# Designing a nanobody against a transcriptional regulator

The target, a transcriptional regulator or possibly one domain of it: MSNLLLTKVAQKRGSRAGGELVEVLQSIGVQRNYALVLTSLSADDWTDSTNLQKSCGLRQPEVSVAIRELLEGEMVEVEPQRNGQRGRPRHMYRLKGGLFEIIKPYVDEAEAELKKLEGNLSRLNEVSEALANNATS

The starting nanobody, numbered sequentially along its chain: EVQLVESGGGLVQAGGSLRLSCAASGSYFSTSNVGWYRQAPGKQRVVVASITFRGRITYSNSVKGRFTISRDNAKNTVYLQMNSLKPEDTAVYYCWLRRLFSEEYWGQGTQVTVSS

In silico complex, binder last:
């Protein structure tokens, strides 16, 4: 699936369709908290943890864990800290690239597993036919 | 879904070296963060070293400069080269794998004992 298509799907599905994207991500093994955070981030706009908590329906620890893993995976970037900024800085986050590019390695691994399973099923059919032919001969 | 099998532990004199290996069965190794934790008697399991699927490496301060983590995605294997071992490194060493955005998995552990 192309990067442009995933971007358009996320943008057009801000209500009903956004929920479907989360469910599809879950179906390929992405835990719900991460799927919610991933689909609530964009490459174009910065957001903070408080807004992510609200949009995802998640509490601060759940958002913090998800963001930490995304940062360690280099999938999210932090807005550069402002020099001379007063008070406690709020960390702002955005996607590092498009959603498709972020999850493509995960999709590629899922496709490899599917091909492996398809090969195993082909071998099962071959063995079953050999056993059936043996029984009739 | 993922099984982790450690090897390479044992008894070694202080100042010596060991190399731990952890083979992962199943899929998704190349898109997982992997690493090593250890648990000394009566203590909590703590991180020793980790390497992300993109290759970013992190060490605990107690092992920096002595231990080296590496991964071989073609063999689904993560390694821990442990040099200049100290009695304080005595622990059960656990292989750890976290599939991106998913669950984590643990090996059964391999004992490392460093005699003085």

Every structure and every effect on binding here is a computed estimate, and none has been tested by experiment.

## 1. Y28V/F101V

Our first variant, Y28V/F101V, is predicted to be harmful. It trades aromatic rings in the binder's CDR1 and CDR3 for small, branched valines. Neither design can be placed reliably on the target, so contacts offer no explanation. The starting sequence remains the parent.

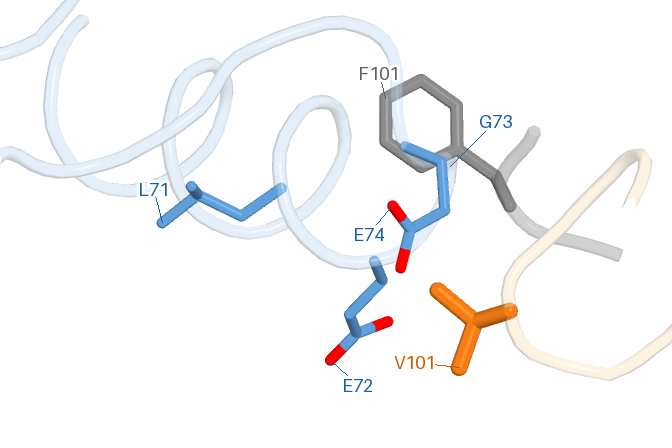
F101V near target L71, E72, G73 and E74, with the old binder overlaid on the new pose, the old side chain gray, the new one orange and target residues blue. In every panel, a dashed line is a polar contact in that particular model; the text follows the consensus of the predictions, so the two can differ.

## 2. T31N/F53Y

T31N/F53Y is predicted to be neutral. Position 31 in CDR1 stays polar, and the ring at 53 in CDR2 gains a hydroxyl. The binding mode is still uncertain, and we carry neither substitution forward.

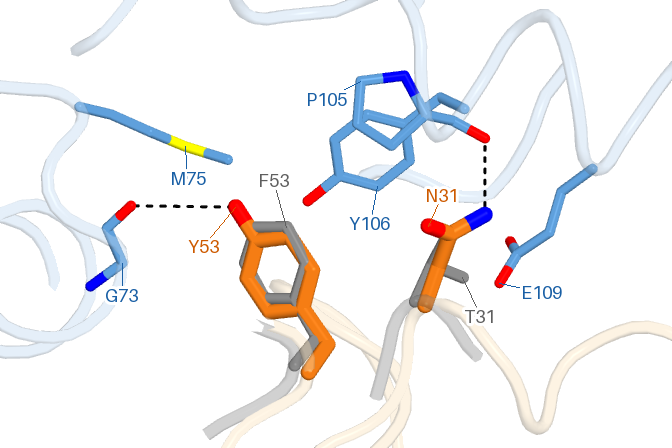
T31N/F53Y with target G73, M75, P105, Y106 and E109.

## 3. T31V

With T31V, computed binding goes up. Valine has nearly the shape of threonine, with a methyl in place of the hydroxyl. A well-defined complex now emerges, in which V31 rests against the target's helical P105, Y106 and E109. That surface probably suits a nonpolar group better than a hydroxyl that would have to shed its water. This becomes the parent.

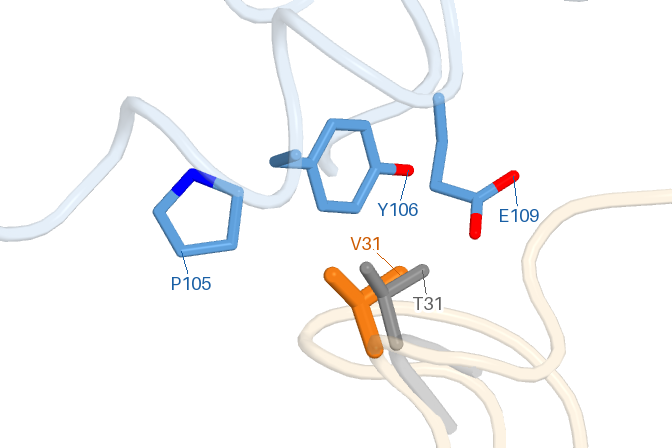
T31V beside target P105, Y106 and E109.

## 4. Y28K

Y28K is expected to reduce affinity. In the parent, the binder's Y28 lies along target Y106, E109 and E113. Its side chain hydrogen-bonds to the backbone of target I28, and its own backbone to E109. With lysine, the model no longer settles on a placement. A positive charge might seem attractive beside glutamates, but apparently it cannot replace a broad, flat ring. We keep tyrosine.

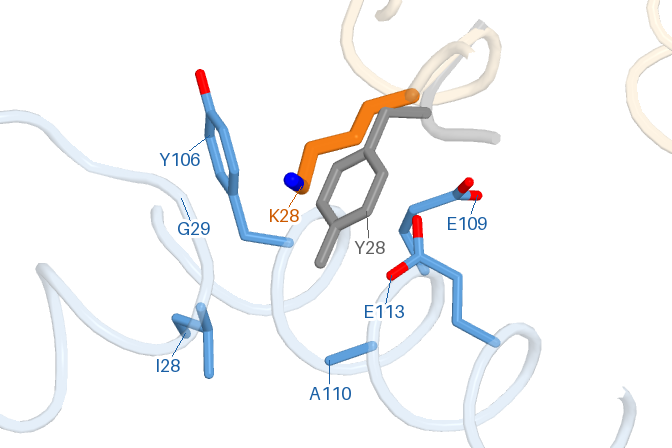
Y28K among target I28, Y106, E109 and E113.

## 5. S27R/Y28E

The pair S27R/Y28E is computed to be unfavorable. The parent's S27 touches and hydrogen-bonds to target E113, while Y28 covers the neighboring helix surface. After the change, the pose is unreliable. Losing the ring and bringing an acid near E109 and E113 could explain this, though arginine may share the blame. The parent stands.

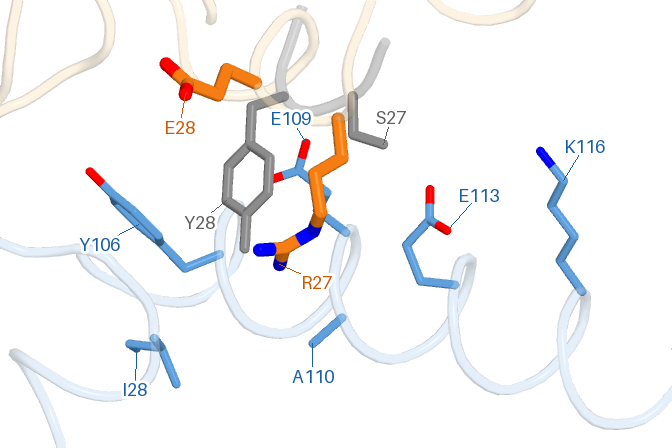
S27R/Y28E with target I28, Y106, E109, E113 and K116.

## 6. S102Q/E103S

S102Q/E103S is predicted to be strongly beneficial. In CDR3, the old S102 only grazes target G29 and Q31, and E103 only grazes Q31. Now the longer Q102 hydrogen-bonds to target Y106 and the backbone of G29, while S103 hydrogen-bonds to Q31.

Elsewhere, binder N33 gains a hydrogen bond to target E72, and binder F101 reaches target I103. CDR1 gives up the S30 backbone bond to E109 and the V31 contact with Y106. Better-matched polar groups plausibly drive the gain, but we cannot divide the credit between the substitutions. Both enter the parent.

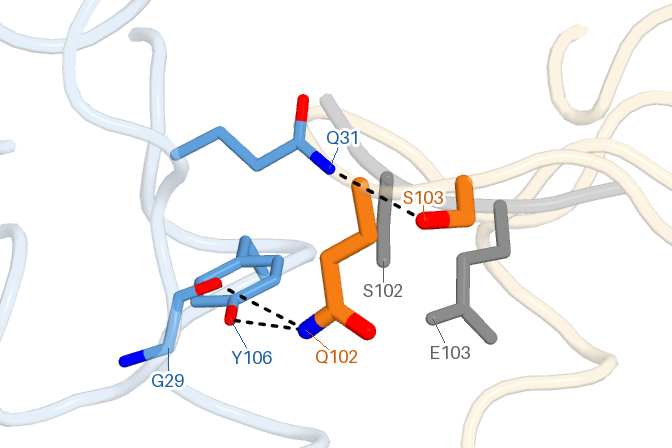
S102Q/E103S facing target G29, Q31 and Y106.

## 7. Y28F

Y28F is predicted to be harmless, with no clear gain. Phenylalanine covers the same target residues that tyrosine does in this parent, Y106, E109 and A110, although the backbone hydrogen bond to E109 disappears. We can infer that the ring matters more here than the hydroxyl. The parent retains Y28.

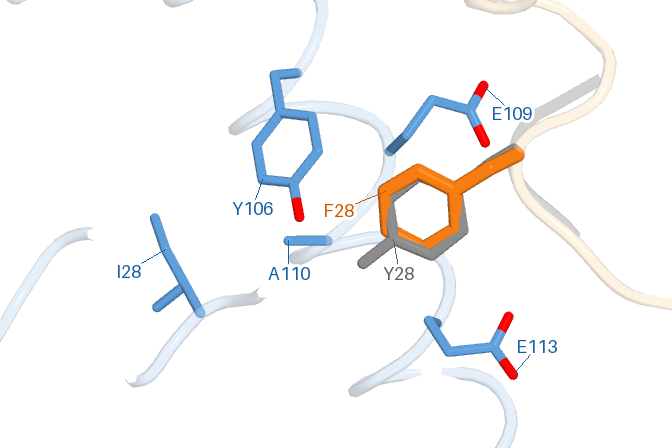
Y28F alongside target Y106, E109 and A110.

## 8. R54N/L100I

Computed binding goes down with R54N/L100I. In CDR2, asparagine preserves arginine's hydrogen bond to the backbone of target G73, but loses its packing against G73 and E74. In CDR3, leucine nestles against target E69, M75 and Y106, whereas isoleucine, branching closer to the backbone, only brushes them. The bond from binder N33 to E72 also goes. Looser packing at either site could be responsible, and we keep neither substitution.

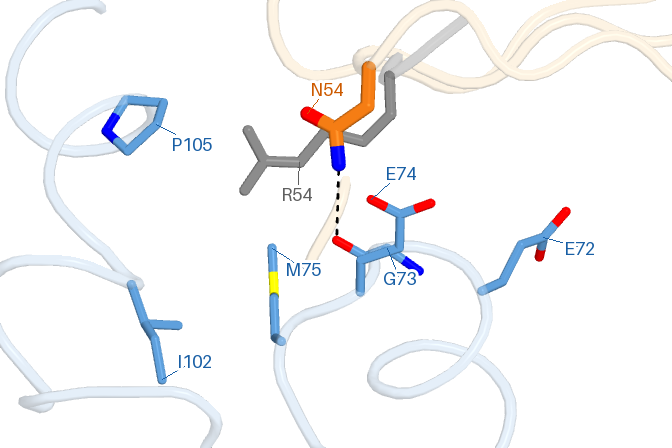
R54N near target E72, G73, E74 and M75.

## 9. L100F

L100F is predicted to be highly deleterious. Leucine's fit against target E69, M75 and Y106 gives way to a complex that cannot be modeled with confidence. Both side chains are hydrophobic, so the likely problem is shape: a rigid ring may be too bulky for this space. Leucine stays.

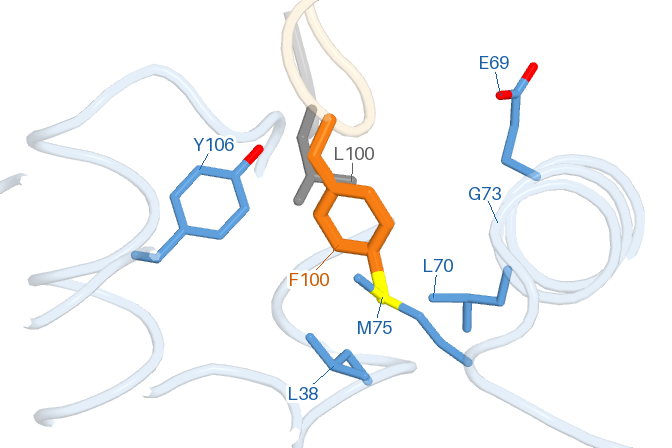
L100F surrounded by target L38, E69, L70, M75 and Y106.

## 10. Q102F

For Q102F, we expect a sharp reduction in affinity. The parent's glutamine links target Y106 and the G29 backbone through hydrogen bonds, which a phenyl ring cannot make. The variant has no dependable pose, consistent with this site needing a polar partner. We leave the parent unchanged.

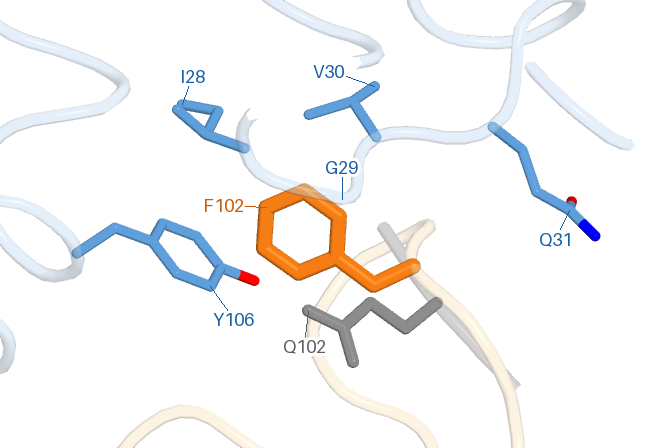
Q102F with target G29, V30, Q31 and Y106.

## 11. Y28R/L100H

Y28R/L100H is computed to be very unfavorable. It removes both the ring lying on target Y106, E109 and A110 and the leucine fitted against E69, M75 and Y106. The binder's placement becomes uncertain. Either loss could matter, since lysine at 28 and a ring at 100 each fare poorly alone. We discard this variant.

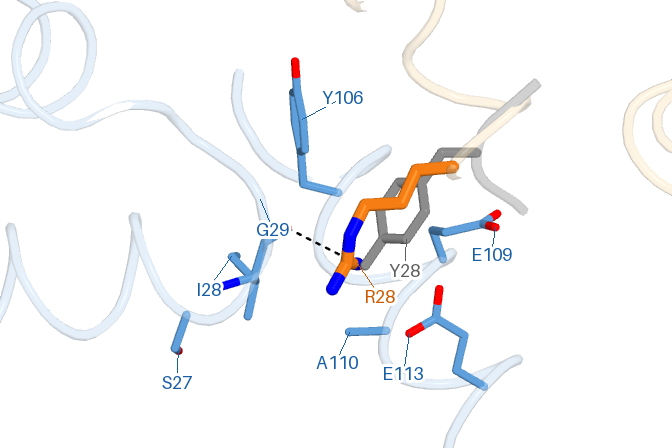
Y28R with target I28, Y106, E109, A110 and E113.

## 12. S30R/F53W

S30R/F53W is expected to enhance affinity. The binder's S30 hydrogen-bonds to target E109, whereas R30 leans against that residue without forming a salt bridge. At 53, phenylalanine touches target G73, and the larger tryptophan extends to M75 and P105 as well. Binder R54 also gains a salt bridge with target E74, while Q102 loses its bond to the G29 backbone.

Wider coverage of a nonpolar patch is an appealing explanation, but no variant isolates the tryptophan. We adopt the pair as the new parent.

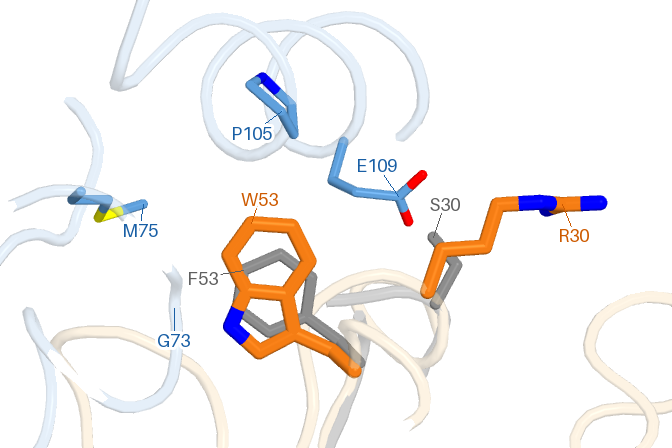
S30R/F53W beside target G73, M75, P105 and E109.

## 13. Q102F

On this parent, Q102F is again predicted to be very harmful. This time we have a pose to read: the ring sits against target G29 and Y106, but glutamine's hydrogen bond to Y106 is gone. Binder N33 also loses its bond to E72, and R54 loses its G73 packing and E74 salt bridge. Nonpolar contact seems a poor substitute here, and may shift the other loops. Glutamine remains.

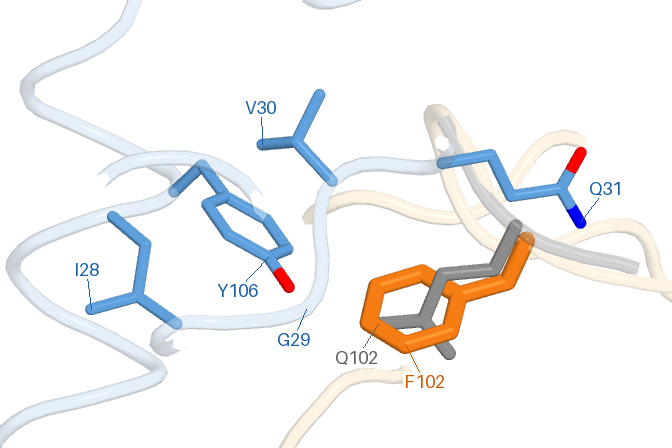
Q102F near target G29, Q31 and Y106.

## 14. L100T

Computed binding falls steeply with L100T. The smaller, more polar threonine scarcely reaches target E69 and Y106 and loses M75 altogether, while the neighboring binder F101 loses target I103. Binder R30 gains a salt bridge with E109, and Q102 regains its G29 backbone bond, but these evidently do not compensate. Taken with phenylalanine, this suggests a site that needs filling to just the right size. We keep L100.

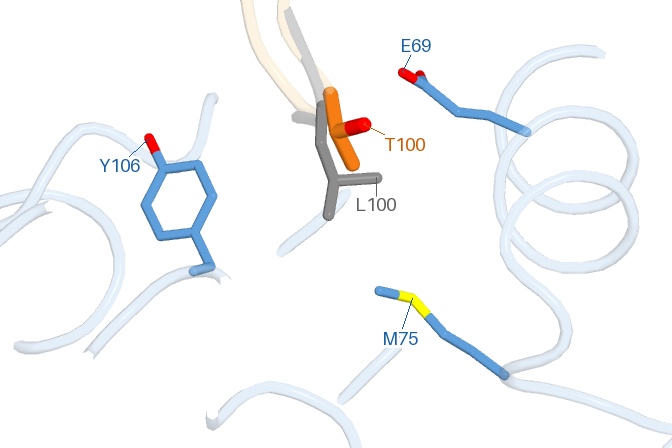
L100T facing target E69, M75 and Y106.

## 15. R54Y

R54Y is predicted to be strongly deleterious. Arginine lies against target G73 and E74, bonding to the G73 backbone and pairing with the charge of E74. Tyrosine instead contacts E72 and G73 and hydrogen-bonds to the E72 backbone, leaving no salt bridge. Binder N33 loses its E72 bond and W53 its G73 contact, although Q102 recovers its bond to G29. This acidic stretch appears to prefer a long, positive side chain, and the parent keeps R54.

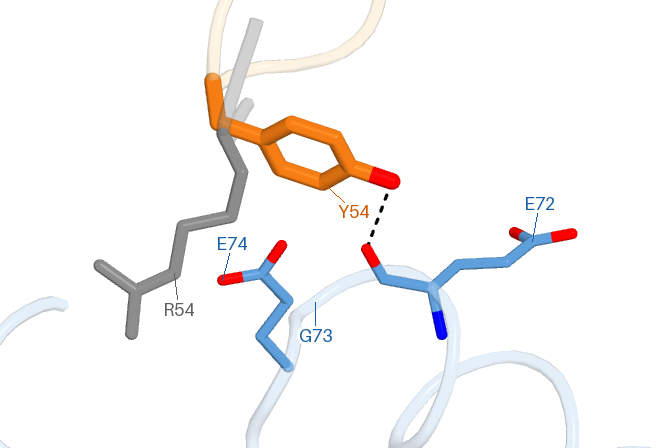
R54Y beside target E72, G73 and E74.

## What the predictions favor

The best design is variant 12, which carries S30R/T31V/F53W/S102Q/E103S. It has a confidently modeled interface and far better predicted binding than the start.

Its sequence: EVQLVESGGGLVQAGGSLRLSCAASGSYFRVSNVGWYRQAPGKQRVVVASITWRGRITYSNSVKGRFTISRDNAKNTVYLQMNSLKPEDTAVYYCWLRRLFQSEYWGQGTQVTVSS

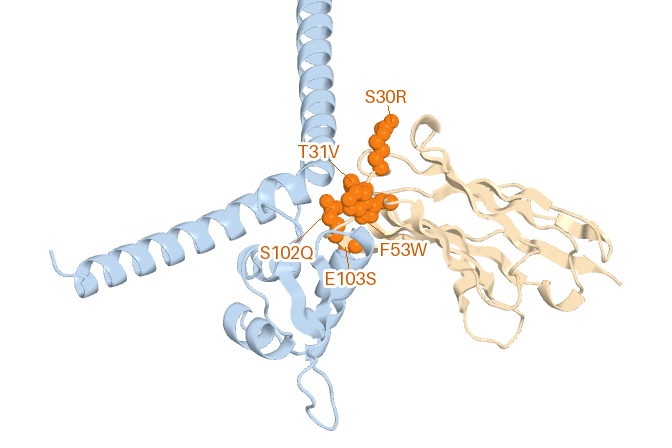
The final complex, with the target pale blue, the binder pale orange and the side chains that differ from the start as orange spheres.

The predictions favor a hydrophobic center in CDR3. Binder F101 sits among target V30, Y34, L38, L70, M75, I103 and Y106, with its backbone bonded to Q31 and E69, though no variant tests it alone. Beside it, position 100 prefers leucine to either a bulkier ring or a smaller polar group.

Along the target helix from P105 to E113, the models favor an aromatic ring at binder position 28, either tyrosine or phenylalanine, and a small nonpolar valine at 31. Tryptophan at 53 and arginine at 30 are supported only as a pair.

Around this center, polar side chains need matching partners. Binder Q102 bonds to target Y106, S103 to Q31, N33 to E72 and S27 to E113. Binder R54 forms a salt bridge with E74, and R98, never varied, pairs with E69 and bonds to Y34.

The predictions argue against replacing the ring at 28 with a charge, resizing the leucine at 100, or swapping the polar residues at 54 and 102 for aromatic rings.